A lone histidine stands out in this site on a bacterial adenylate/guanylate cyclase domain-containing protein. It sits on a helix among aliphatic and charged residues, beside a stretch of strands and loops. The binder is an 83-residue helical minibinder. Every structure here is a prediction, and each effect on binding is estimated from the modelled interface rather than measured.

Target: MRITGTTGDLIAPTTGRVFAPCADPPSPPQIERRRLCVLIADVAGFSRQVELDDLATVLRLHELRRRLILPTMHAHRGWIASSAGDATLMAFPRSTDAVNCAVALQRALNSTRAGAAVDGDLRLHMGICAGESIAVDGDLYGHPLNIAARLQALAEPGDVYLSDGVVAEVGDVAGVRFEALGRCELRNITQPVHVYRIARGSLEG

Starting binder: LRERMRAVMTDQLEQFRNFGGAGFSEELRELEKIYEEFLEVFEKSDDNSSDDEKNLEKLKKIFRKFMGKAEKFNRKFRERFYQ

Modelled complex:
Amino acid sequence: MRITGTTGDLIAPTTGRVFAPCADPPSPPQIERRRLCVLIADVAGFSRQVELDDLATVLRLHELRRRLILPTMHAHRGWIASSAGDATLMAFPRSTDAVNCAVALQRALNSTRAGAAVDGDLRLHMGICAGESIAVDGDLYGHPLNIAARLQALAEPGDVYLSDGVVAEVGDVAGVRFEALGRCELRNITQPVHVYRIARGSLEG
Amino acid sequence: LRERMRAVMTDQLEQFRNFGGAGFSEELRELEKIYEEFLEVFEKSDDNSSDDEKNLEKLKKIFRKFMGKAEKFNRKFRERFYQ
């Protein structure tokens, strides 16, 4: 039996793509435990803004993610851990990567507030926590996500809240100061968490 | 505006395709069907329609339907993997 010419073309000239069919049995999900730093960023007052004009609000959030959040995350070696809802859940290999990303995002929004009308008064509040996490096909799960989500919910618009473990791992970062906020009891977290924020002067710039 | 809605839907579909191996193929197919409905109206909004405002309102309605379904699927995805 001829293999060449008779078995068909291996090149798809006009579509520009030779697709490879998936193997019949799907691969099992990739599950691994990794120590990661999680950054959760959420738009302050998003539900109320959606109530006023749902289409415009959704489009502005999408543009904020495309133009600012995703490029900044990638520049700091981060990836999307989950894209559910209005929050952006990001993972980073190191706590310094996550902190530098959060600082860059807040600084960009503070500068844009002075000059850019496209984003309006969109402000982010953020939470950062590091720890062992479970990755399932690239999606991230675990205790650090829960803590980061609670910290993000506590943070004021424009602020970044962090667990003490993140602060200890980061140490000194040029132009960044941390302020202790004390022990906080977090919903569904058994032990109180020692919470810090990035000093607001560190985000002005 | 119309192109911005299309871009959001396209990005959302690409995101869900990356998660398709997690057993959400039917949810993805539902979103793709709504997107095809959007594209039909989107491509017809040339001179064969005498009411550009009516076509825009159709596009907005389909877009809201898509985003509502996408949010439901995001919630189902979280519940499956965050338990």

Mutations are always in the binder. Each mutant is made from, and compared with, the template, meaning the best design so far.

## Mutant 1: N74->Y

N74 lies in helix 3 and has no assignable contacts, because the starting binder has no reliable docked position. Tyrosine here underperforms in silico. The mutant does not settle on the target either, so contacts cannot explain the drop.

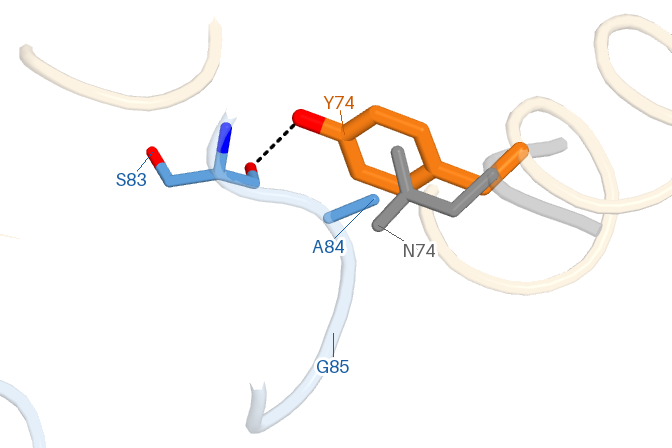
N74->Y near target S83, A84 and G85, with the old side chain gray, the new one orange and target residues blue, as in all close-ups. The close-ups each come from a single predicted structure, whose polar contacts are dashed; some don't hold up in repeat predictions, and the text doesn't count them.

## Mutant 2: R64->E and N74->L

Both residues belong to helix 3, still without known partners. The pair is predicted to be deleterious. Placement remains uncertain, and the charge reversal cannot be separated from the loss of the amide.

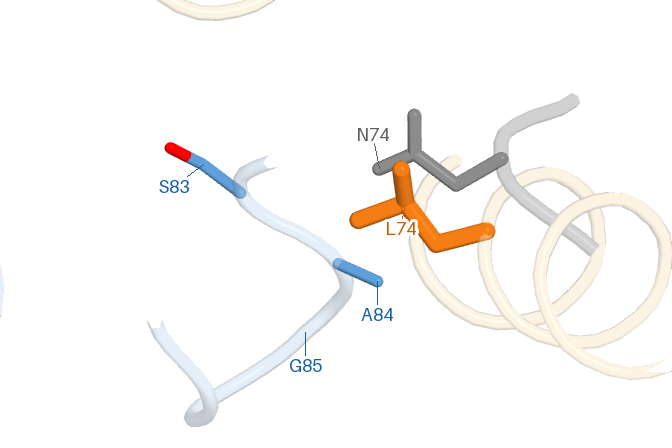
N74->L with target S83, A84 and G85.

## Mutant 3: R4->M

R4, early in helix 1, likewise has no contacts to go on. Methionine is predicted to diminish binding. It keeps a long side chain and drops the charge, but with no trustworthy complex the cause stays open.

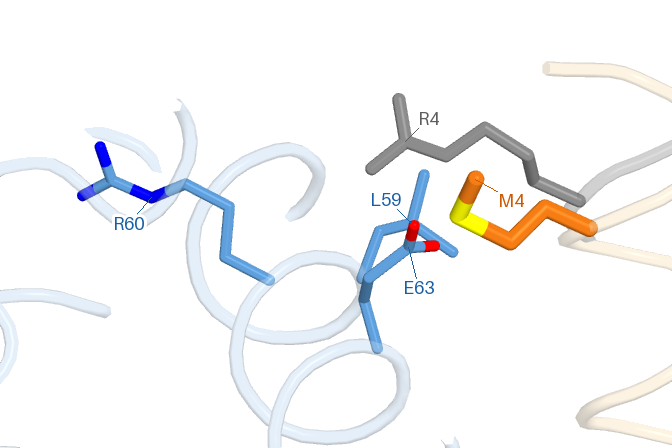
R4->M with target L59, R60 and E63.

## Mutant 4: Q15->D

Q15 sits further along helix 1 of the same unplaced binder. This mutant outperforms the start in silico and becomes the template. A credible binding mode now appears, with D15 forming a salt bridge to target R65. Pairing a carboxylate with that arginine plausibly fixes helix 1 in a way the neutral amide cannot.

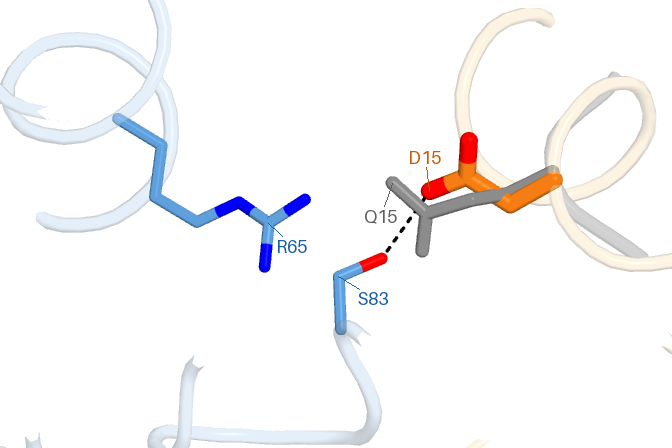
Q15->D with target R65 and S83, the old binder laid onto the new pose.

## Mutant 5: R4->Q and G20->H

In the template, R4 rests against target L59, while G20, also in helix 1, has no lasting partner. Together the mutations underperform in silico, and the defined binding mode disappears. Glutamine may offer L59 less aliphatic surface than arginine does, but the new histidine could equally be responsible.

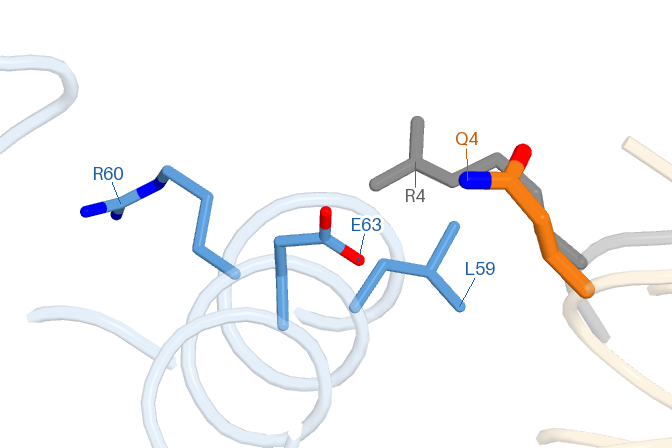
R4->Q with target L59, R60 and E63.

## Mutant 6: M5->H and F24->L

M5 in helix 1 leans on target L55, and the loop residue F24 makes no consistent target contact. The combination is predicted to be strongly deleterious. Again the binder cannot be placed with confidence. A polar imidazole is probably a poor partner for leucine, though F24->L may contribute.

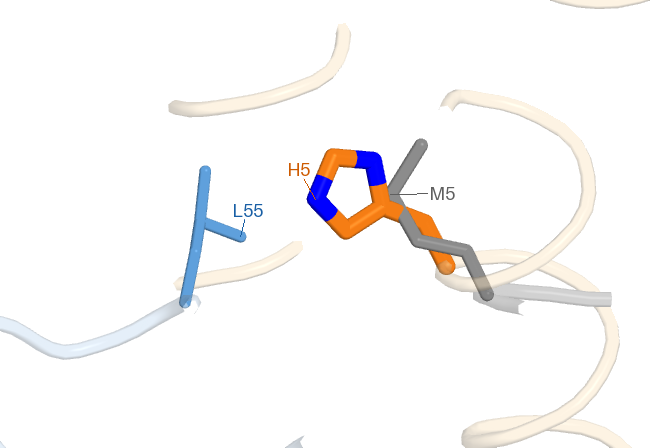
M5->H with target L55.

## Mutant 7: M5->L

Here the methionine touching target L55 is replaced on its own. Leucine is predicted to boost binding, and the template now carries L5 and D15. The binder shifts: L5 meets target L59, binder R64 settles against L55, and binder M67 leaves target V58. Taken with the histidine mutant, this suggests that the leucine-rich patch prefers a nonpolar neighbor.

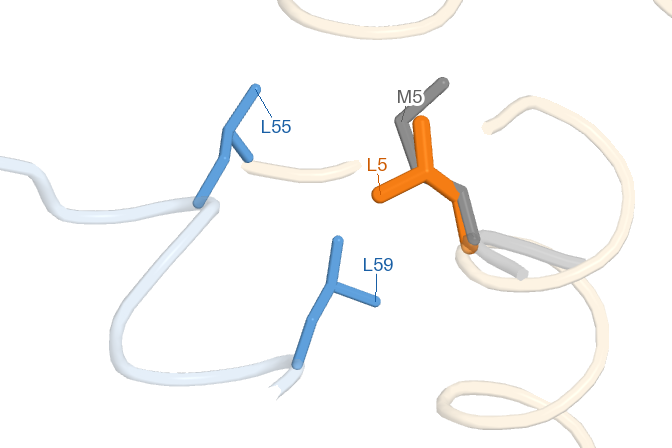
M5->L with target L55 and L59.

## Mutant 8: R4->E and R80->W

R4 lies against target L59, and R80 in helix 3 only grazes target Y141. This mutant underperforms badly in silico. W80 does pack against Y141, but E4 hardly reaches L59, the binder moves, and its F19 loses target I80. The aromatic contact seems not to repay those losses, although neither mutation can be blamed alone.

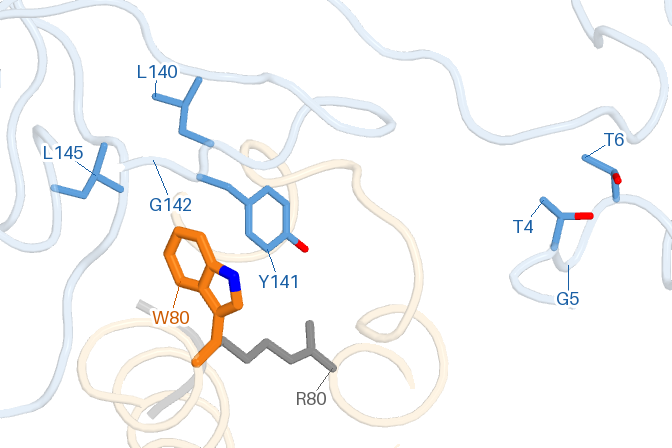
R80->W with target T4, G5, T6, L140, Y141, G142 and L145.

## Mutant 9: E27->L and E36->A

Both glutamates are in helix 2, and neither engages the target consistently. Replacing them is predicted to be beneficial, so both mutations join the template. The new residues stay off the target too, and the gains come in helix 3: M67 returns to target V58, N74 hydrogen-bonds to the backbone of target G85, and R80 forms a salt bridge with target D139. The effect looks indirect, perhaps through helix packing or reduced negative charge.

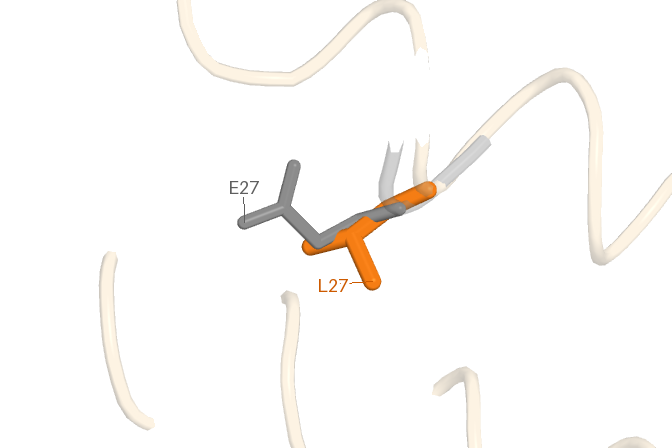
E27->L, with no target residue close enough to draw.

## Mutant 10: Y82->V

Y82, at the end of helix 3, packs against target A149 and hydrogen-bonds to target Q152. Valine is predicted to diminish binding. It merely brushes target R150, R187 and N188, and presumably lacks both the reach and the hydroxyl to replace tyrosine.

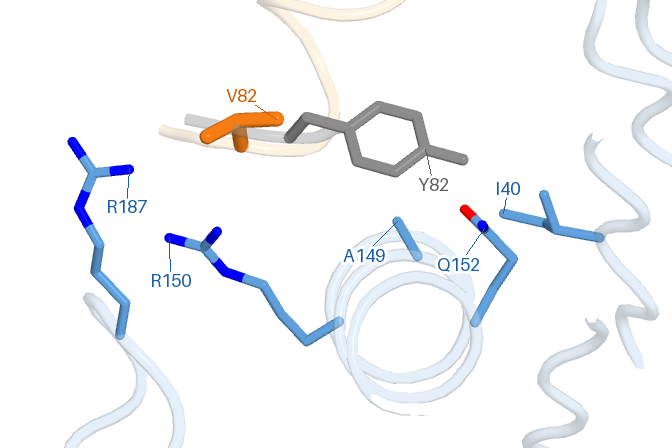
Y82->V with target I40, A149, R150, Q152 and R187.

## Mutant 11: R80->D and Y82->D

R80 now pairs with target D139 and both packs against and hydrogen-bonds to target Y141, while Y82 holds target A149 and Q152. The double aspartate is predicted to diminish binding sharply. D82 gains salt bridges to target R150 and R187, plus a backbone hydrogen bond to R150, but D80 has no stable partner. The binder shifts, separating its F19, M67 and N74 from target A81, V58 and G85, respectively. The new ion pairs apparently cannot offset that disruption, and D80 may also be repelled by target D139.

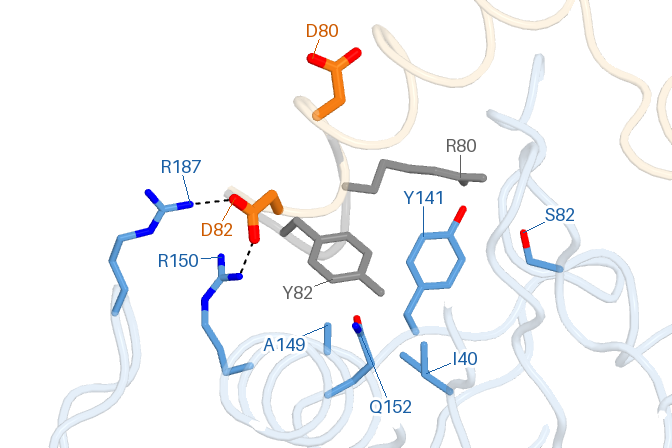
Y82->D and R80->D with target I40, S82, Y141, A149, R150, Q152 and R187.

## Mutant 12: F24->A

The loop residue F24 has no regular contact with the target. Trimming it is predicted to be neutral, and the template is unchanged. A24 also stays clear, and although binder R80 loses its salt bridge to target D139, the ring seems dispensable.

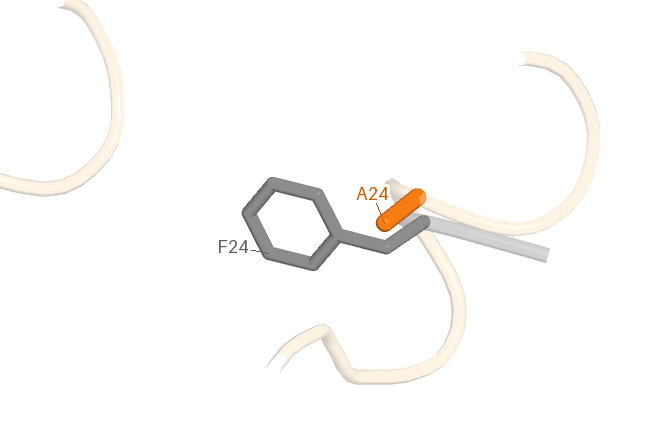
F24->A, with no target residue within drawing range.

## Mutant 13: A7->G

A7 in helix 1 lightly touches H62, the target histidine mentioned at the outset. The glycine mutant underperforms in silico. G7 makes the same faint contact, so the interface offers little explanation. Glycine's low helix propensity is a reasonable suspect.

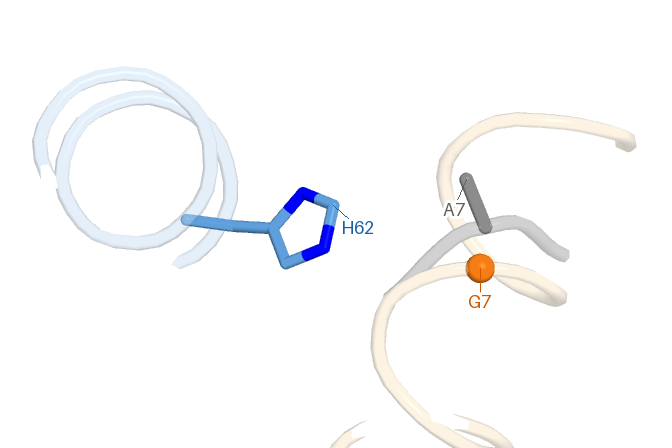
A7->G with target H62.

## Mutant 14: M67->L and F77->I

In helix 3, M67 packs against target V58 and F77 against target S82. The pair outperforms the template in silico and is carried forward. L67 keeps V58, while I77 contacts target A84. Binder F81 now reaches S82 and makes a backbone hydrogen bond to target N146, though binder R80 gives up its polar links to target D139 and Y141. The smaller isoleucine may make room for F81, but the two mutations are not tested separately.

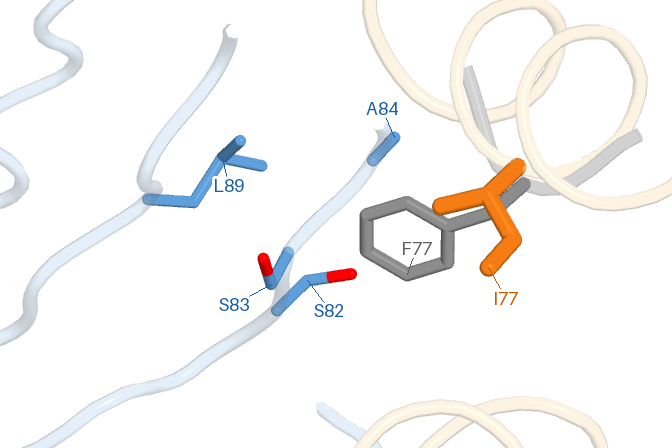
F77->I with target S82, S83, A84 and L89.

## Mutant 15: R78->K

R78 in helix 3 forms salt bridges with target D42 and D86 and rests on target A84. Lysine is predicted to leave binding about the same, so the template keeps arginine. K78 preserves those contacts, although binder F81 loses its backbone hydrogen bond to target N146. Either long, positive side chain appears to suit this acidic spot.

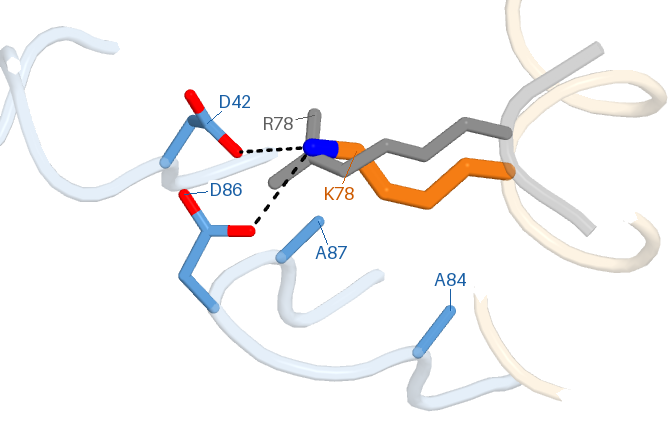
R78->K with target D42, A84, D86 and A87.

## What the target wants

The best design is mutant 14, which carries M5->L, Q15->D, E27->L, E36->A, M67->L and F77->I. It far outperforms the start in silico and has a confidently predicted interface.

Its sequence: LRERLRAVMTDQLEDFRNFGGAGFSELLRELEKIYAEFLEVFEKSDDNSSDDEKNLEKLKKIFRKFLGKAEKFNRKIRERFYQ

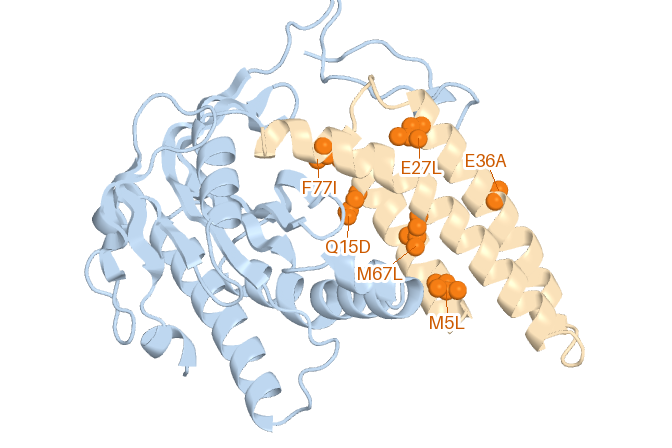
The whole final complex, with the target pale blue, the binder pale orange and side chains that differ from the start as orange spheres.

The predictions favor nonpolar surface against the target helix bearing L55, V58 and L59. Binder V8, F63 and L67 supply it, along with the long stems of R4, K60 and R64. Leucine is favored at binder position 5, though it is not among the final contacts. Along the target's strands and loops, binder F19 covers I80 through S83, I77 meets A84, and F81 lies against S82, L89 and L145.

Polar contacts frame this packing. The models favor an acid at binder position 15 for target R65 and S83, and arginine or lysine at 78 for target D42 and D86. Binder D11 hydrogen-bonds to target H62, binder R64 pairs with target D54, and binder N74 bonds to the backbone of target G85. Binder Y82 sits on target A149, with the adjacent backbone reaching target R150 and N188.

The predictions disfavor glycine at binder position 7, a small residue at 82, and every tested replacement of R4 or N74, though several of those come with a second mutation or lack a reliable structure. They also caution against gaining a salt bridge or aromatic contact at the cost of packing elsewhere.